The starting design is a nanobody directed at Protein sleepless from the firefly Photinus pyralis.

Target sequence: MYIKTLLATLFLVHAAVARLHCYECDSSKGHTNCQSGSGIDKVECEEPPQDAGQLCVAYSENVNGVTKYVRECAIEGATADYQTIPLCPSMKEEGRDLPKCETCGGNYCNDAPL

Starting nanobody: QVQLVESGGGLVQPGGSLRLSCAASGRTFSHYTINWVRQPPGKGLEWVSGISMAGSKTTYADSVEGRFTIIRDNDKKMVYLQMTSLKTEDTAVYYCAKGLTYGNIELLDYEGQGTQVTVSS

A model of the two together, with the target as the first chain:
Amino acid sequence: MYIKTLLATLFLVHAAVARLHCYECDSSKGHTNCQSGSGIDKVECEEPPQDAGQLCVAYSENVNGVTKYVRECAIEGATADYQTIPLCPSMKEEGRDLPKCETCGGNYCNDAPL
Amino acid sequence: QVQLVESGGGLVQPGGSLRLSCAASGRTFSHYTINWVRQPPGKGLEWVSGISMAGSKTTYADSVEGRFTIIRDNDKKMVYLQMTSLKTEDTAVYYCAKGLTYGNIELLDYEGQGTQVTVSS
Repeated sequence: MYIKTLLATLFLVHAAVARLHCYECDSSKGHTNCQSGSGIDKVECEEPPQDAGQLCVAYSENVNGVTKYVRECAIEGATADYQTIPLCPSMKEEGRDLPKCETCGGNYCNDAPL
Repeated sequence: QVQLVESGGGLVQPGGSLRLSCAASGRTFSHYTINWVRQPPGKGLEWVSGISMAGSKTTYADSVEGRFTIIRDNDKKMVYLQMTSLKTEDTAVYYCAKGLTYGNIELLDYEGQGTQVTVSS
């Protein structure tokens, strides 16, 4: 009797880790509501990597004179050479022009207007 | 997890060219650095090249600089290694690896079977 209960308990302990949920859109791919944050798709993010935090992100970006708007699942940047940099600053260090960029860690948290 | 699958290896003569491909899956691919590492016959892994999240920074091992070019396309979820002026010393299994840094194999995650490059007369 107890052996069956223990096996069932061990099986339940292998249940999947809770995953972050974010809004997802990219205005350069035809998503018309991405800037406002209203009525955009919800997605479940991948299982977080063991050594990195999982985030939602929302940003605007100027690319070749055109502004695009993106919301997506993201991971918190870890380092070159033992430094951890938050995601938005690390994107700006790549030379990207991001008038707005915000990260957050709660489900569907990336809903602010861009 | 983001998963990476390598392809494009083959047999080439010294001085030849080859382009390796790395196909990615997963929503967060664009938030990883991507690196090529290789394992020559009977030897340990060597780091070859790395590229930043948006591709604005590329780095190369001294032995391949000037001959190899790493490129990524985040929209298509692809990374390439364009190899030119190949030498017999470039013979190895090549792996595509993801990470949050580059140049340090111990901090990189690679799961593919790799793709064999053989440079021989």

All structures and binding effects here are computed, not measured. Numbering is sequential along each chain and follows no antibody scheme.

In the binder's CDR1, Arg27 forms a salt bridge with target Glu24, while Thr28 and His31 hydrogen-bond to target Glu46 and Glu72, respectively, and lie against the target strand carrying Ala74 and Ile75. CDR2 gathers hydrogen bonds around target Glu94, at the end of a helix. In the framework, Asp75 pairs with target Lys29. Each candidate mutates the current lead, initially this nanobody.

## Ser52→Arg + Leu100→Met

Ser52, in CDR2, hydrogen-bonds to target Glu94; Leu100, in CDR3, grazes target Ala52, Ile75, Glu76, Ala78 and Thr79. Under Ser52→Arg + Leu100→Met, predicted affinity moves sharply downward. The candidate has no reliable pose, and neither mutation can be singled out.

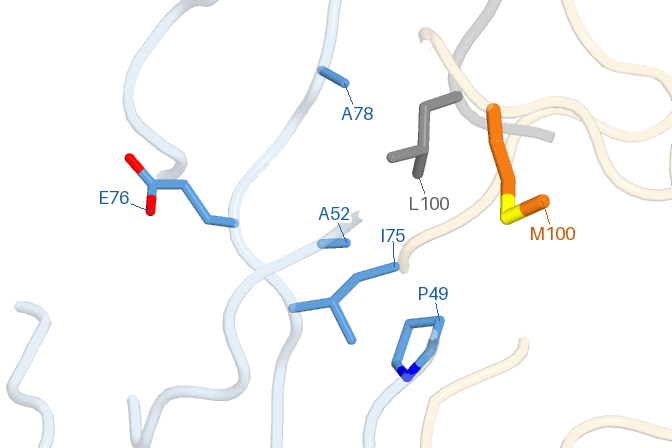
Leu100→Met laid onto the earlier pose, with the old side chain gray, the new one orange, and target residues including Ala52, Ile75 and Ala78 blue. The close-ups each come from a single predicted structure, whose polar contacts are dashed; the text counts only contacts that most of the models share.

## Leu100→Phe

Here an aromatic ring replaces that loosely seated leucine. Applied to the current lead, Leu100→Phe is predicted to disfavor binding. The nanobody's placement becomes uncertain, so no contacts explain the loss.

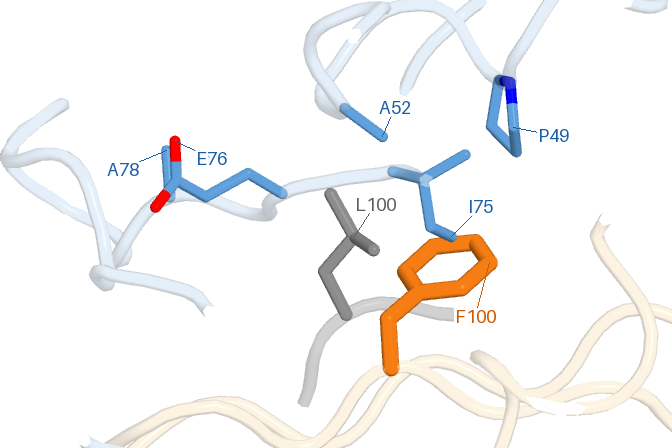
Leu100→Phe beside target Pro49, Ala52, Ile75 and Ala78.

## Leu100→Tyr

The same leucine, skimming the target around Ile75, becomes a ring with a hydroxyl. If Leu100→Tyr is made, binding is expected to be much poorer. No dependable pose emerges, though the hydroxyl may be costly to bury on this largely nonpolar patch.

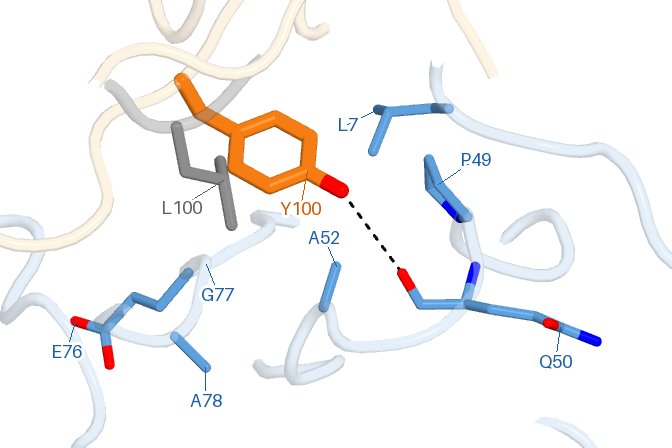
Leu100→Tyr near target Pro49, Ala52, Glu76 and Gly77.

## Thr28→Trp

Thr28 hydrogen-bonds to target Glu46 through backbone and side chain, and rests on target Cys73, Ala74 and Ile75. Taken on its own, Thr28→Trp appears to strongly disfavor modelled binding. The complex is poorly defined; an indole probably cannot fit where threonine sits so snugly.

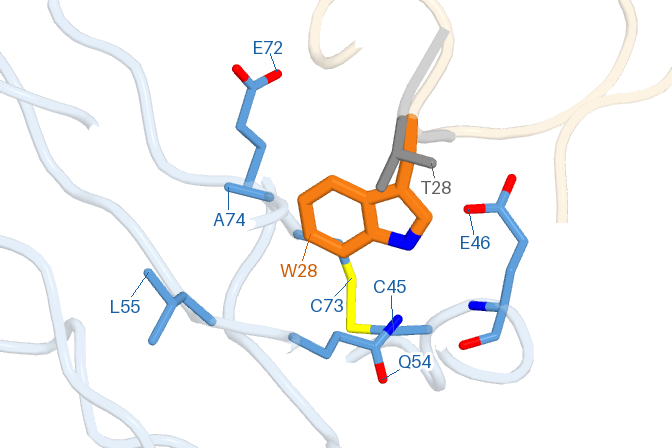
Thr28→Trp laid onto the earlier pose, among target Glu46, Cys73 and Ala74.

## Ser30→Arg + Ser52→Leu

Ser30, in CDR1, just reaches target Glu72, and Ser52 bonds to target Glu94. It seems that Ser30→Arg + Ser52→Leu is inconsequential for predicted binding, so the starting design stays the lead.

Arg30 makes a salt bridge with target Glu72 but approaches the target's positive Lys29, Lys68 and Arg96. Leu52 keeps contact with target Glu94 without the hydrogen bond. Gains and costs may cancel.

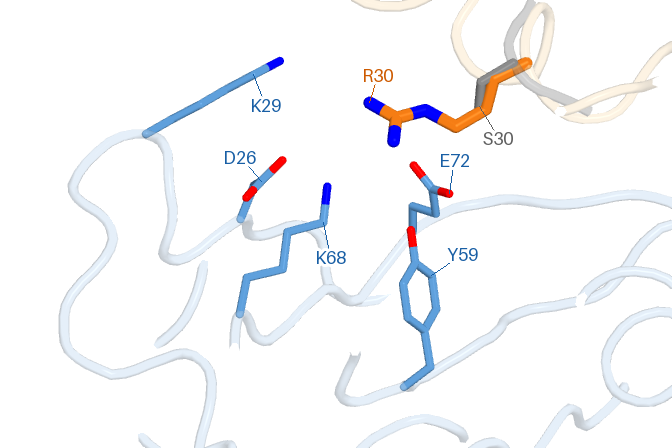
Ser30→Arg with target Lys29, Lys68 and Glu72.

## Met53→Tyr

Met53, in CDR2, leans on target Ser90, and its backbone bonds to target Glu94. For Met53→Tyr, the computed call is much worse. There is no trustworthy pose, but a rigid ring may follow this helical surface less well than flexible methionine.

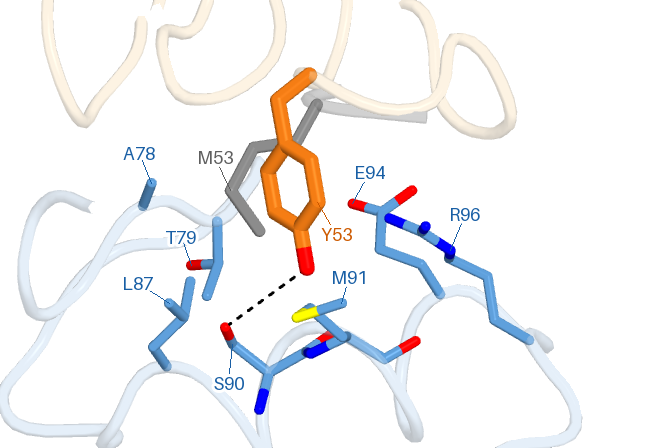
Met53→Tyr beside target Leu87, Ser90, Met91 and Glu94.

## Gly55→Pro + Ser56→Gly

Gly55 brushes target Glu94, which Ser56 holds through backbone and side-chain hydrogen bonds. Under Gly55→Pro + Ser56→Gly, computed affinity drops steeply. The nanobody cannot be placed with confidence. Either mutation could distort the CDR2 turn, since proline restricts the backbone and glycine loosens it.

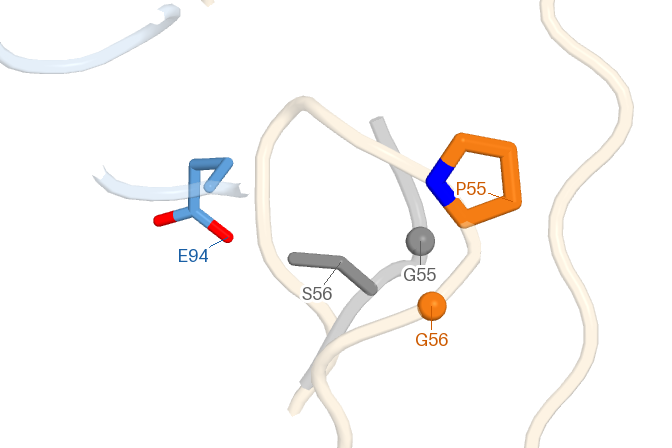
Gly55→Pro + Ser56→Gly next to target Glu94.

## Ser52→Tyr

This mutation swaps the small serine bonded to target Glu94 for a bulky phenol. Applied to the current lead, Ser52→Tyr heavily disfavors predicted binding. The pose is unresolved; plausibly the ring crowds the site and carries its hydroxyl too far out to replace serine's.

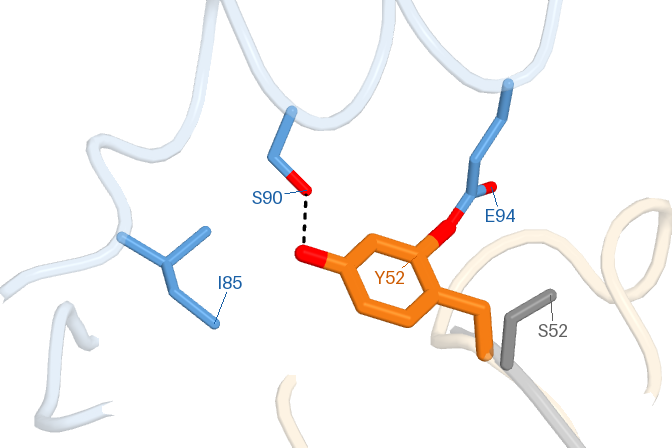
Ser52→Tyr with target Ile85, Ser90 and Glu94.

## Ser56→Leu

Ser56 hydrogen-bonds to both the side chain and backbone of target Glu94. If Ser56→Leu is made, binding is expected to be better, and this candidate becomes the current lead.

Leu56 gives up the hydroxyl's bonds but keeps its own backbone bond, and lies across target Glu94, Gly95 and Arg96. Binder Met53 also reaches target Met91. The broader packing probably outweighs polar bonds that water could equally supply.

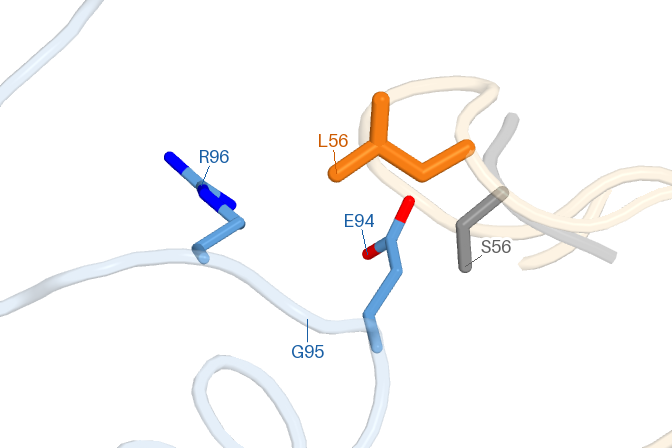
Ser56→Leu against target Glu94, Gly95 and Arg96.

## Arg27→Ser

Arg27 pairs with target Glu24, lies along target Val43 and bonds through its backbone to target Glu46. Taken on its own, Arg27→Ser appears very damaging to predicted binding.

Ser27 retains only the backbone bond, and binder Thr28 loses its own backbone bond to target Glu46. Arginine's charge and reach seem to anchor CDR1 on this acidic surface.

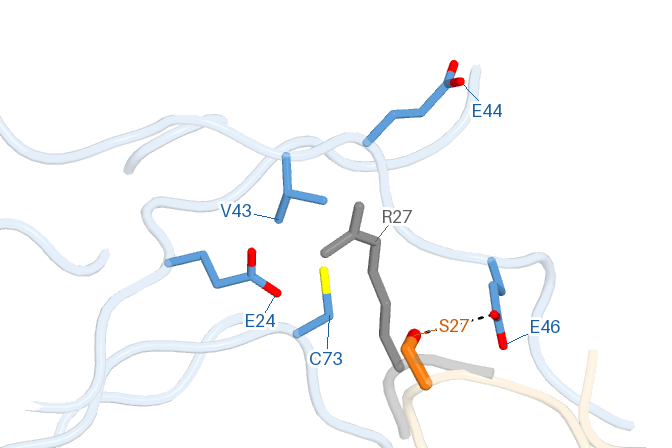
Arg27→Ser with target Glu24, Val43 and Glu46.

## Ser30→Arg + Leu100→Phe

In the current lead, Ser30 hardly engages target Glu72, and Leu100 rests on target Ala78. It seems that Ser30→Arg + Leu100→Phe is favorable to modelled binding, and both are carried forward with Leu56.

Arg30 bridges to target Glu72, despite target Lys68 nearby, while Phe100 covers target Ala52, Ile75, Glu76 and Gly77. Both look useful, yet Phe100 alone was unfavorable in the starting design, and Arg30 with Leu52 was neutral. The benefit may depend on their combination or on Leu56.

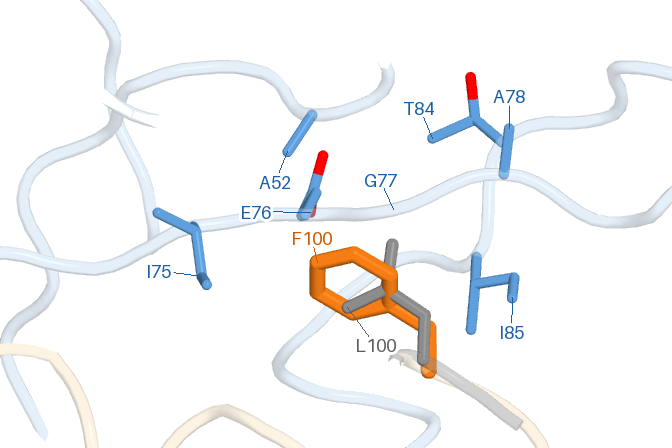
Leu100→Phe among target Ala52, Ile75, Glu76 and Gly77.

## Arg30→Lys

Arg30 pairs with target Glu72 close to target Lys68, and lysine keeps its charge. For Arg30→Lys, the prediction is no real difference, so arginine stays. Lys30 preserves the salt bridge and adds a hydrogen bond to target Tyr59, suggesting that either long, positive side chain serves.

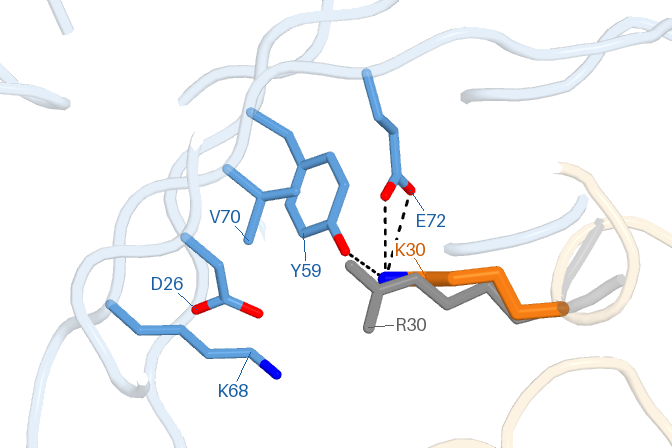
Arg30→Lys with target Tyr59, Lys68 and Glu72.

## Ser52→Asp

Ser52 now nestles against target Glu94 as well as hydrogen-bonding to it. Under Ser52→Asp, predicted affinity moves far downward.

Asp52 puts a negative charge beside that glutamate. The hydrogen bond goes, as do the backbone bonds from binder Gly55 and Leu56, so repulsion probably loosens the surrounding turn.

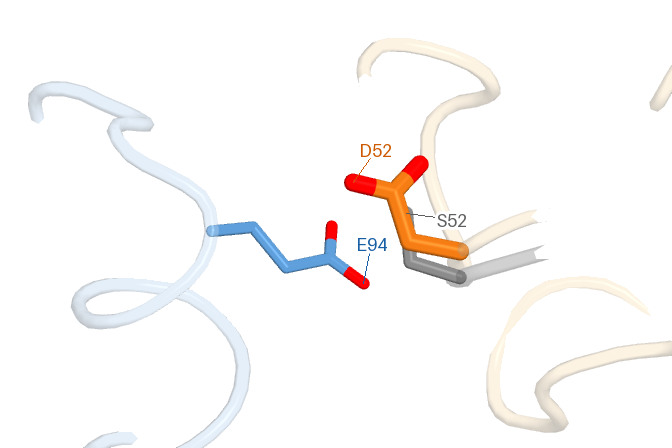
Ser52→Asp beside target Glu94.

## His31→Arg

His31 hydrogen-bonds to target Glu72 and sits against target Ala74, Ile75 and Leu87. Applied to the current lead, His31→Arg is computed to disfavor binding severely. No convincing pose remains. Although arginine could pair with glutamate, this partly hydrophobic site may need a compact ring.

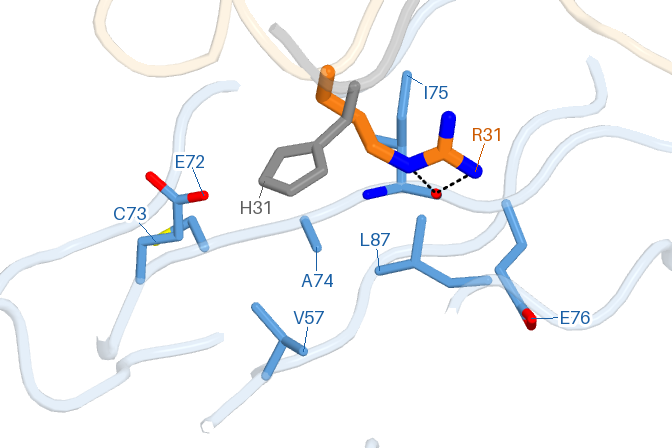
His31→Arg among target Glu72, Ala74, Ile75 and Leu87.

## Thr28→Arg + Leu56→Ile

Thr28 fits between target Glu46 and the target's Cys73–Ile75 strand; Leu56 contacts target Glu94 and Gly95. If Thr28→Arg + Leu56→Ile is made, binding is predicted to be far poorer. The pose is unreliable. Crowding at binder position 28 would agree with the tryptophan result, but isoleucine's branching could also disturb CDR2.

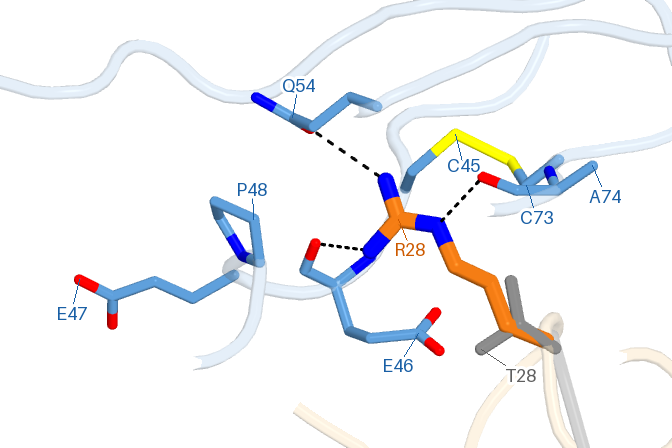
Thr28→Arg near target Glu46, Gln54, Cys73 and Ala74.

## Arg27→Tyr + Leu56→Asp

Arg27 supplies the salt bridge to target Glu24, while Leu56 lies over target Glu94 and Gly95. Taken together, Arg27→Tyr + Leu56→Asp appears to weaken modelled binding greatly. With no secure pose, the cause is open: one mutation removes a charge pair, and the other could repel target Glu94.

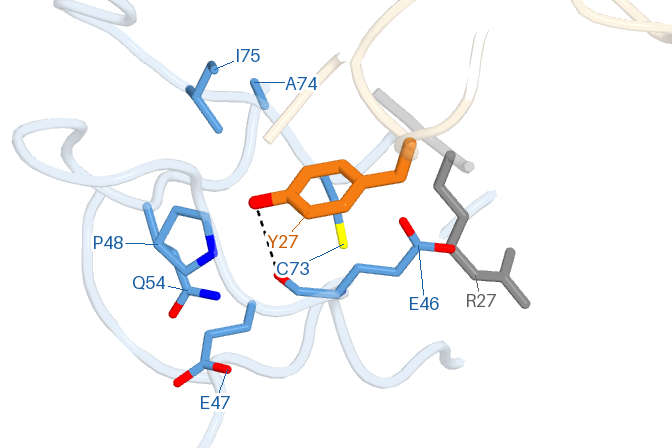
Arg27→Tyr near target Glu46, Pro48, Cys73 and Ile75.

## Asp109→Leu

Asp109, toward the end of CDR3, makes only glancing contact with target Pro49. It seems that Asp109→Leu, when placed in the current lead, is favorable to predicted binding, and it is kept.

Leu109 settles on target Pro49 and Asp51. Binder Phe100 gains target Ile85 and binder Thr101 bonds to target Ser90, though a few CDR1 and CDR2 contacts lapse. Leucine probably helps by covering the proline and removing negative charge near an acidic loop.

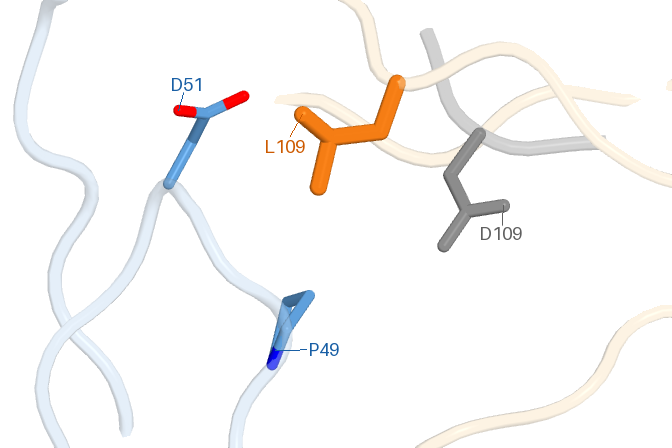
Asp109→Leu against target Pro49 and Asp51.

## Phe100→Tyr

Phe100 spans target Ala52, Ile75, Glu76, Gly77 and Ile85. For Phe100→Tyr, the computed call is worse. Tyr100 loses touch with target Ala52 and Glu76, suggesting that the ring shifts to accommodate its hydroxyl. Tyrosine also fared worse than phenylalanine in the starting design.

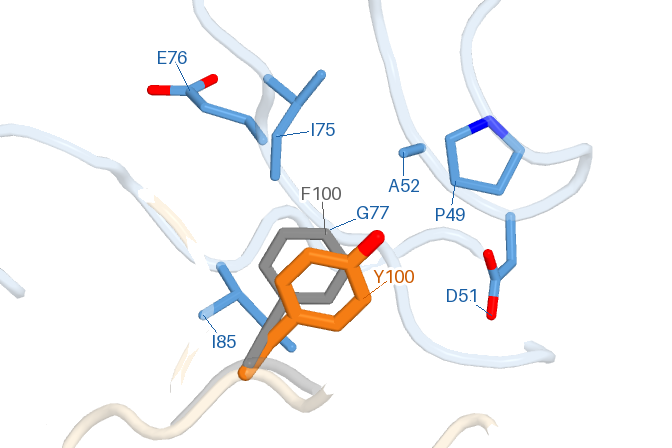
Phe100→Tyr among target Ala52, Ile75, Glu76, Gly77 and Ile85.

## What the predictions favor

The best design carries Ser30→Arg + Ser56→Leu + Leu100→Phe + Asp109→Leu. It is predicted to bind far better than the start, with a confidently modelled interface.

Final nanobody: QVQLVESGGGLVQPGGSLRLSCAASGRTFRHYTINWVRQPPGKGLEWVSGISMAGLKTTYADSVEGRFTIIRDNDKKMVYLQMTSLKTEDTAVYYCAKGFTYGNIELLLYEGQGTQVTVSS

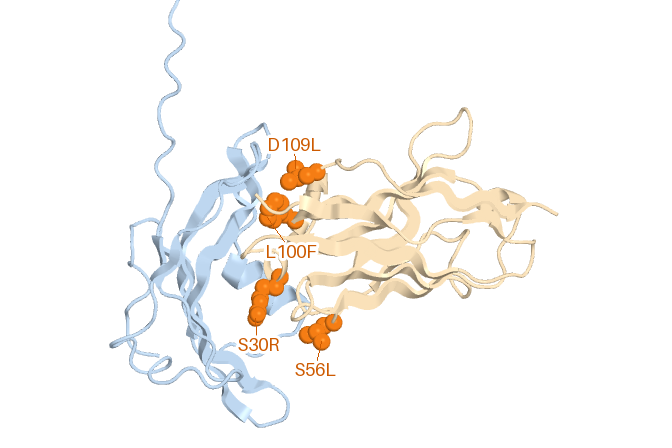
The whole final complex, with the target pale blue, the binder pale orange and the side chains that differ from the start as orange spheres.

In CDR1, the predictions favor long, positive side chains where they can reach a glutamate: arginine at 27 for target Glu24, and arginine or lysine at 30 for target Glu72. The close-fitting Thr28 and His31 are best kept, since every candidate enlarging either fares badly.

In CDR2, they favor small, neutral Ser52 facing target Glu94, flexible Met53 against target Leu87, Ser90 and Met91, and leucine at 56. That leucine's packing is not evident in the final model, so its role there is less certain.

In CDR3, they favor hydrophobic side chains: Leu109 on target Pro49 and, alongside binder Arg30 and Leu56, Phe100 over target Ile75 and Ile85. Binder Tyr102, Ile105 and Leu107 extend the interface along the target's Ile85–Glu93 stretch, but were never varied.

The predictions argue against shortening binder Arg27, placing negative charge next to target Glu94, putting arginine at binder position 31, introducing large rings at 28, 52 or 53, or adding a hydroxyl to the ring at 100.